An arginine in a loop of the target marks this site, lying next to an isoleucine and forming a salt bridge with a glutamate of the starting minibinder. The target is a Halobacterial output domain-containing protein from Halobacteria, and the sequence here may be a single domain of it.

Target sequence: MSSVSNVVIRHRFDWSNTSPSSAIIAAIAAIENVNPMHLDLVLYRHIDPTALDTLVATDERIAVSFSLDDYLISIEGSDLTVRNR

Starting binder, 73 residues: MKLSKEEMKELMEIVKQIYGEELAKILEAVRDGFKKGAKVDIDIILEVFKEKFGYTEKEVRELREVVEIFKNN

Predicted complex (target, then binder):
Amino acid sequence: MSSVSNVVIRHRFDWSNTSPSSAIIAAIAAIENVNPMHLDLVLYRHIDPTALDTLVATDERIAVSFSLDDYLISIEGSDLTVRNR
Amino acid sequence: MKLSKEEMKELMEIVKQIYGEELAKILEAVRDGFKKGAKVDIDIILEVFKEKFGYTEKEVRELREVVEIFKNN
């Protein structure tokens, strides 16, 4: 289990006001201190942002997790969690 | 069970015709996630389908078979 001690960000979001894909891009940009402008291309390589947003918007019980470079990204209900590996 | 690209396209059209475009859109999103290595809980997805679309337990069992095909293709 790789999730235990390396939480970098854990935030609760209102998905009616912010898309999950935008929240992930903002989080990674803040963690790495980079311009978020091109992070949509990075995210797309690991998950389709439209597919992610569709799944989360369908029902808050749907959970999605995936790897993005050295990070593990999880969305459960309102919670976004970013972990280091 | 593996399907060709053409067989998957036909299956997706059948799903759209039988279950409607909204459910087909959600299943397409699930399939794309699986292809890129995302983890999504199929049991939760099927329970959501049952509740949102009002399917019977028999229909949910049939949809599970469809979801398993999408997961593997």

All structures and binding effects described here are computed, and none comes from experiment. The binder's second helix lies against target residues from His46 to Thr58, the following loop hydrogen-bonds to a target strand at Ser65, and the third helix covers the target loop bearing that arginine, Arg61. Mutations are always in the binder, and each mutant is compared with the parent sequence, meaning the best design so far.

Ala29Ile + Ile44Leu is predicted to impair binding. In the parent sequence, Ala29 on the second helix sits against target Ala51, Thr54 and Leu55, while Ile44 on the third meets target Arg61 and Ile62. The mutant cannot be placed reliably on the target, so crowding by the larger Ile29 is only a possible explanation.

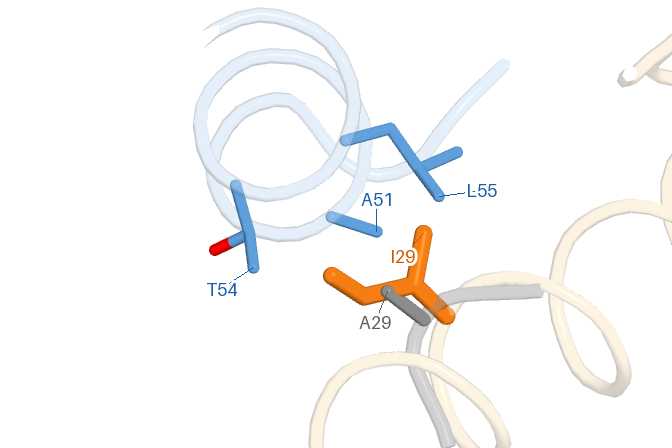
Ala29Ile laid onto the parent's pose, with the old side chain gray, the new one orange, and target Ala51, Thr54 and Leu55 blue. Only one of the repeated predictions is pictured each time, with dashes for its possible hydrogen bonds; only those that persist from model to model count as bonds in the text.

Asp32Lys + Val40Ile is expected to enhance affinity greatly. Asp32 on the second helix puts a negative charge near target Asp48, whereas lysine forms a salt bridge with it and rests against both it and target Ala51. In the loop, the larger Ile40 turns a glancing contact with target Val64 into packing. Either change could contribute, and both enter the parent sequence.

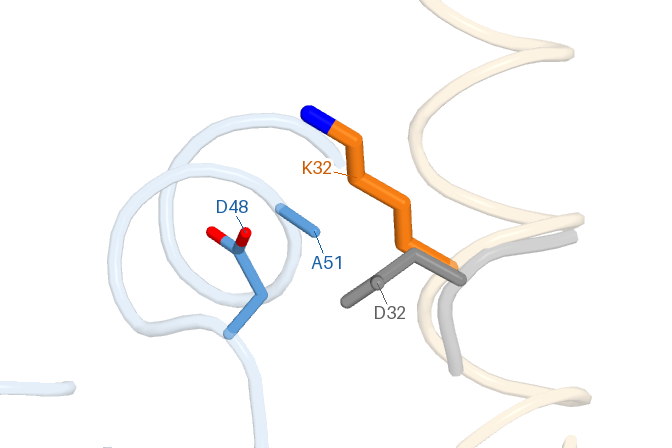
Asp32Lys with target Asp48 and Ala51.

Lys25Ser + Lys36Leu is predicted to diminish binding sharply. On the second helix, the short Ser25 gives up lysine's contact with target Thr54, while Leu36 stays against target His46 and Ile47 and also reaches Asp48. Removing two positive charges near an acidic target may be costly, but their effects cannot be separated.

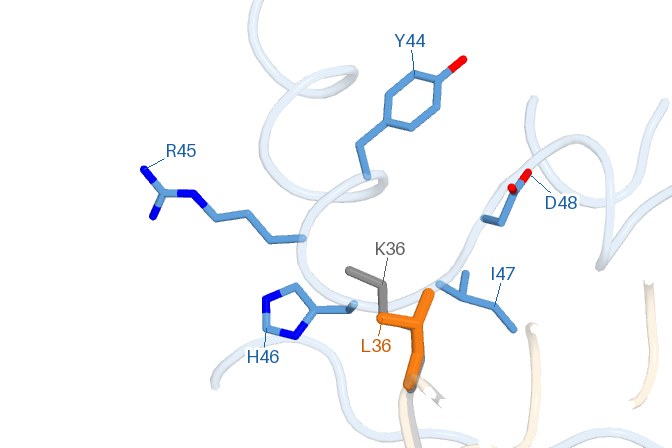
Lys36Leu beside the target stretch from Tyr44 to Asp48.

With Lys39Ile + Ile45Leu, binding is predicted to improve. Loop residue 39 keeps its backbone hydrogen bond to target Ser65, and residue 45 on the third helix still meets target Ile62. Nearby, binder Val48 gains contact with target Arg61 as binder Ile44 leaves target Ile62. The helix may settle slightly differently, though the contacts offer no clear cause. Both mutations are carried forward.

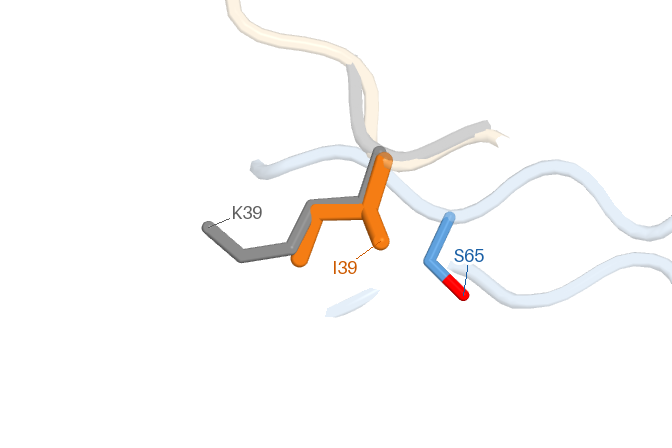
Lys39Ile next to target Ser65.

Ile39Phe is expected to reduce affinity. The hydrogen bond to target Ser65 runs between backbones and survives the aromatic substitution, and binder Lys52 even gains a bond to the backbone of target Thr58. These contacts do not account for the loss.

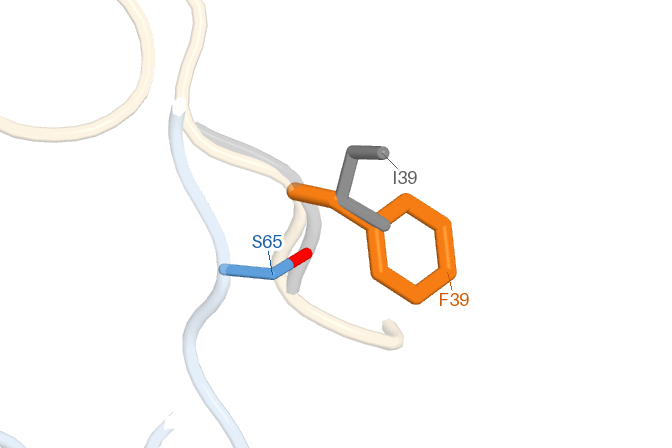
Ile39Phe with target Ser65.

The mutant Lys36Val + Ile39Trp is predicted to impair binding. In the current parent sequence, Lys36 hydrogen-bonds to the backbone of target Arg45 and lies along target His46 and Ile47. The shorter, nonpolar valine retains only Ile47. Trp39 preserves the backbone bond to target Ser65, so the visible losses are at position 36, although that does not establish the cause.

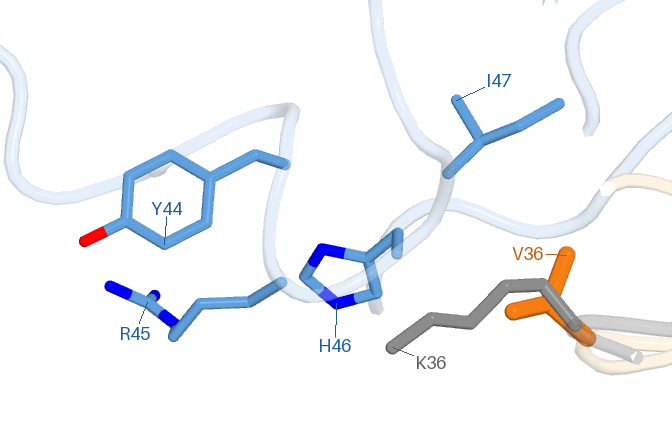
Lys36Val with target Tyr44, Arg45, His46 and Ile47.

On its own, Ile39Trp is predicted to diminish binding severely. The bond to target Ser65 persists and binder Lys36 gains one to the backbone of target Tyr44, leaving the penalty unexplained. Both aromatic residues tried at 39 fare poorly, suggesting that this loop position dislikes bulky rings. Tryptophan could therefore explain the preceding loss, which Val36 may even have softened.

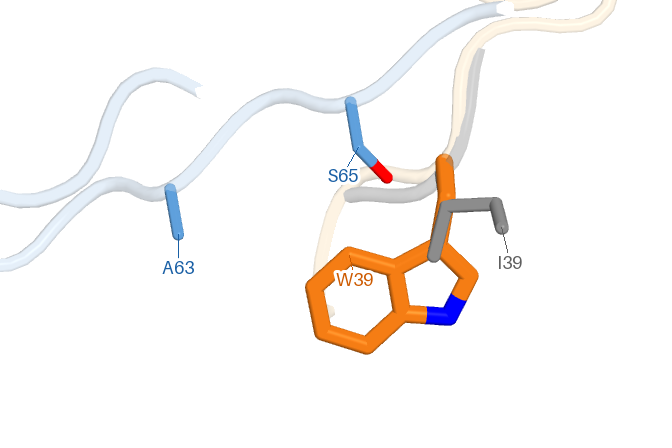
Ile39Trp near target Ala63 and Ser65.

Ala29Val + Lys52Ser is expected to reduce affinity substantially. Val29 still meets target Ala51, Thr54 and Leu55, but binder Ile26 loses target Thr58 and binder Lys32 no longer packs against target Asp48 and Ala51. The branched side chain may prop the second helix away from the surface. On the third helix, Ser52 also forfeits lysine's contact with target Thr58.

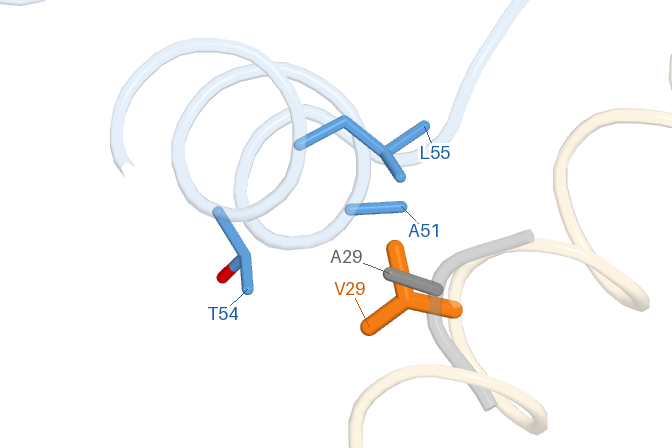
Ala29Val against target Ala51, Thr54 and Leu55.

Ala38Gln + Lys52Ser is predicted to impair binding markedly. Ala38 in the loop only grazes target Ile47, Val64, Ser65 and Phe66. Glutamine packs against target Val64, and the hydrogen bond from binder Lys36 shifts from the backbone of target Arg45 to that of Tyr44. Ser52 again loses target Thr58. That loss, or a polar amide in largely hydrophobic surroundings, could be responsible.

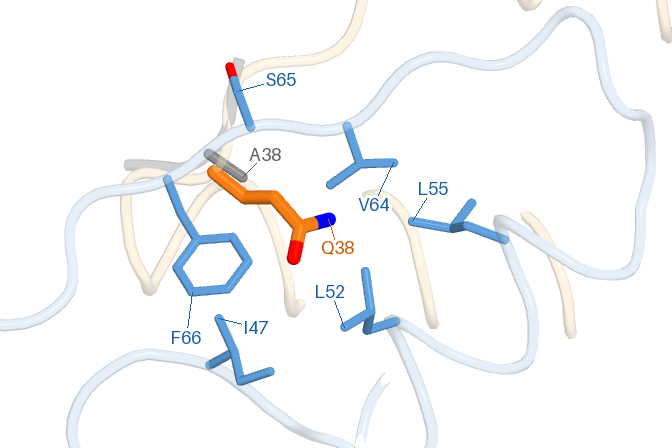
Ala38Gln among target Ile47, Leu52, Leu55, Val64, Ser65 and Phe66.

For Ala38Gln + Lys52Glu, affinity is expected to be greatly reduced. Gln38 again meets target Val64. Glu52 exchanges packing against target Thr58 for a salt bridge with target Arg61, but also brings its negative charge close to target Asp59. The new ion pair apparently cannot offset the other changes.

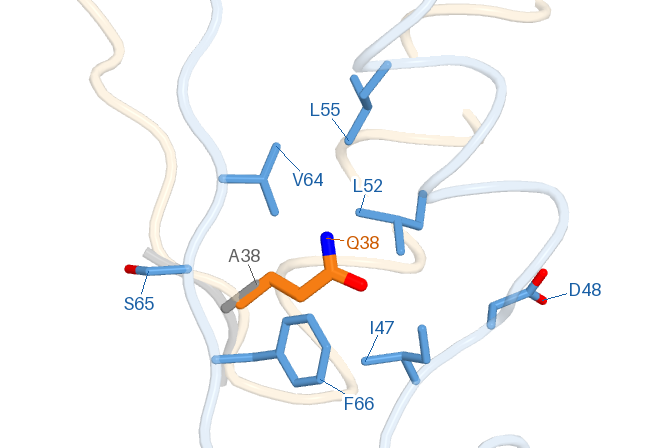
Ala38Gln with surrounding target residues, including Ile47, Asp48, Val64 and Phe66.

Lys25Gln + Lys52Gln is predicted to diminish binding. Lys25 only brushes target Thr54 in this parent sequence, and glutamine finds no lasting contact. Gln52 hydrogen-bonds to the backbone of target Thr58 in place of lysine's packing there. Both mutations remove positive charge, which may matter against this acidic protein.

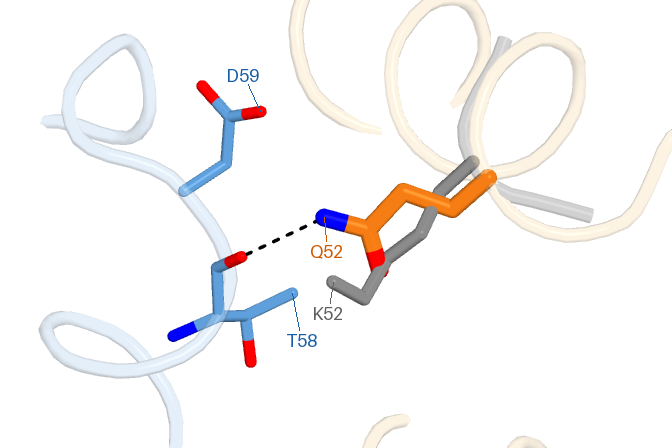
Lys52Gln beside target Thr58 and Asp59.

Gly33Ala is predicted to boost binding. Glycine at this point in the second helix has no consistent target contact, and the added methyl just reaches target Leu55. Alanine also favors helix formation more than glycine does, so the gain may reflect a steadier helix as well as a small gap filled. Ala33 joins the parent sequence.

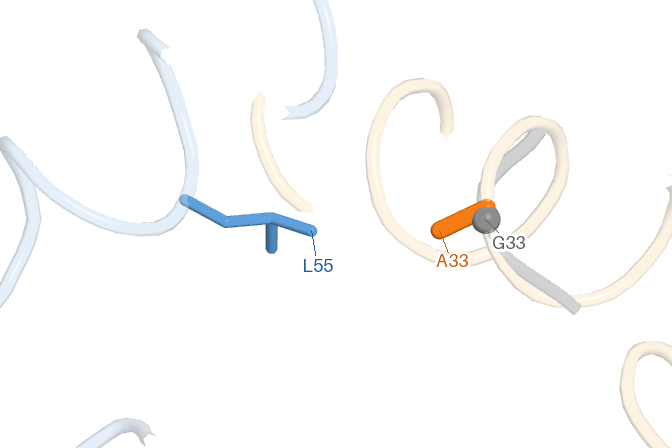
Gly33Ala near target Leu55.

Val48Trp is expected to reduce affinity steeply. Valine on the third helix nestles against target Asp59, Arg61 and Ile62. Tryptophan instead lies against target Thr58 and Asp59, hydrogen-bonding to the latter, while binder Lys52 loses its contact with Thr58. The large ring seems to disrupt more packing than its hydrogen bond repays.

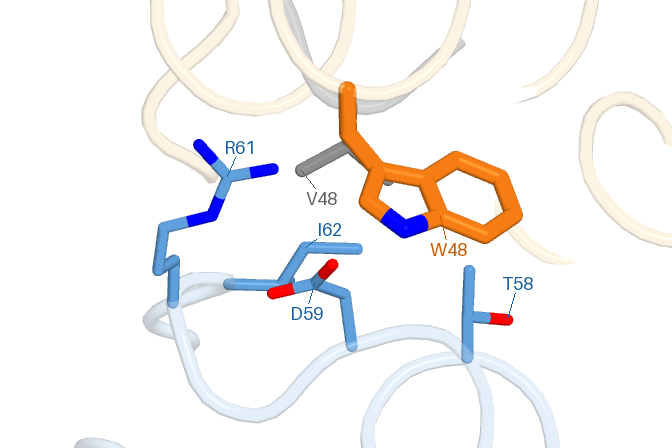
Val48Trp with target Thr58, Asp59, Arg61 and Ile62.

Ala29Val + Ile40Met is predicted to impair binding heavily. Met40 keeps target Val64 and extends to target Leu55, but Ile26 and Lys32 on the binder lose the same packing as in the earlier Val29 mutant. The repeated pattern with a different partner mutation points toward crowding at position 29, although valine is never tested alone.

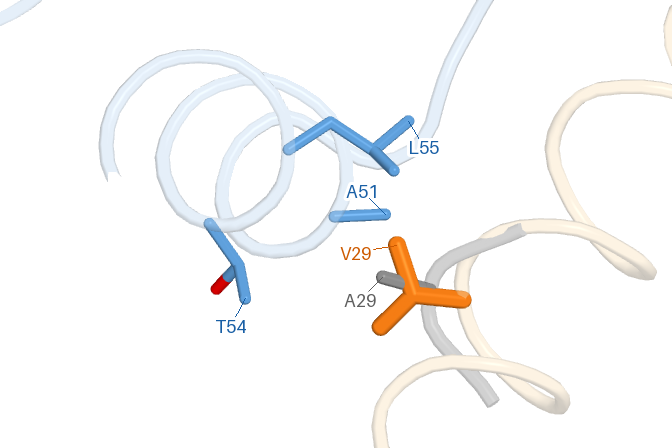
Ala29Val facing target Ala51, Thr54 and Leu55.

Ile39Lys + Asp41Glu leaves predicted binding essentially unchanged. Lys39 maintains the backbone bond to target Ser65, and loop residue 41 only skims target Ala63 with either acid. The tolerated return to lysine hints that Ile45Leu supplied the earlier gain, though the accompanying Asp41Glu prevents a firm conclusion. The parent sequence keeps Ile39 and Asp41.

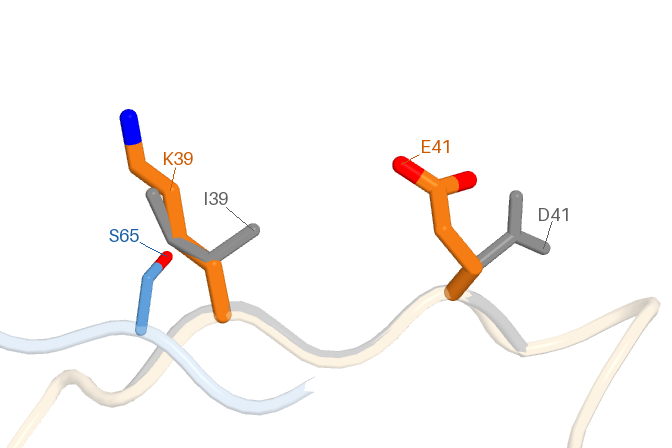
Ile39Lys + Asp41Glu with target Ser65.

Ala29Arg + Glu51Pro is predicted to diminish binding drastically. No dependable model of the complex emerges, so any explanation rests on the parent's contacts. Arginine probably overfills alanine's place against target Ala51, Thr54 and Leu55. Proline cannot reproduce the salt bridge from binder Glu51 to target Arg61 and may distort the third helix.

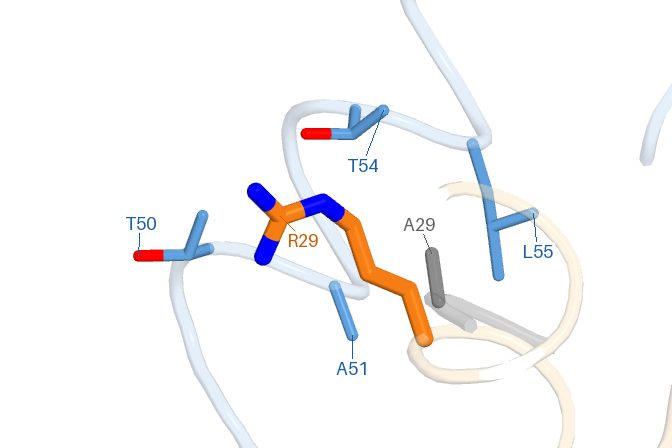
Ala29Arg with target Thr50, Ala51, Thr54 and Leu55.

Ile26Thr + Ala38Gln is expected to reduce affinity by a wide margin. Thr26 still touches target Thr58, with a smaller, more polar side chain. Gln38 presses against target Ile47, Val64 and Phe66, while binder Ile40 loses target Val64 and binder Lys36 loses its bond to target Arg45. Glutamine may be displacing its neighbors, although its effect is not isolated.

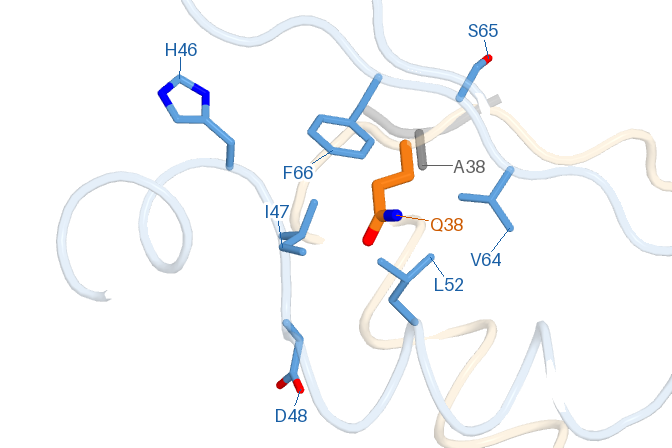
Ala38Gln amid target residues including His46, Ile47, Val64 and Phe66.

The best design overall carries Asp32Lys + Gly33Ala + Lys39Ile + Val40Ile + Ile45Leu. Together these mutations are predicted to improve binding greatly over the start, and the interface is modelled with confidence.

Final sequence: MKLSKEEMKELMEIVKQIYGEELAKILEAVRKAFKKGAIIDIDILLEVFKEKFGYTEKEVRELREVVEIFKNN

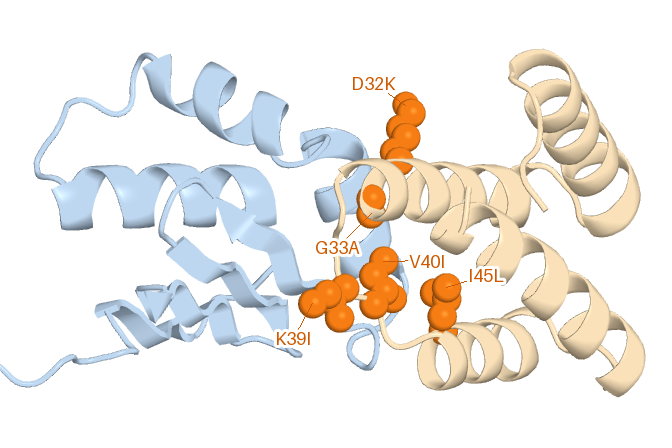
The whole final complex, with the target pale blue, the binder pale orange, and side chains that differ from the start as orange spheres.

The predictions favor a second helix with small side chains where it approaches the target most closely: alanine at 29 against target Ala51, Thr54 and Leu55, and alanine rather than glycine at 33. Around these, Ile26 covers target Thr58, a positive residue at 32 pairs with target Asp48, and Lys36 reaches target Arg45, His46 and Ile47. The favored loop bonds to target Ser65 through the backbone of isoleucine or lysine at 39 and sets Ile40 against target Val64. On the third helix, aliphatic Ile44, Leu45 and Val48 cover the target loop around Ile62, Glu51 pairs with target Arg61, and Lys52 lies against target Thr58.

The clearest things to avoid are aromatic rings at binder position 39 and tryptophan at 48, each tested alone. Larger residues at 29, glutamine at 38 and replacements of Lys25 or Lys52 also consistently accompany weaker predicted binding, though only paired mutations support those cautions.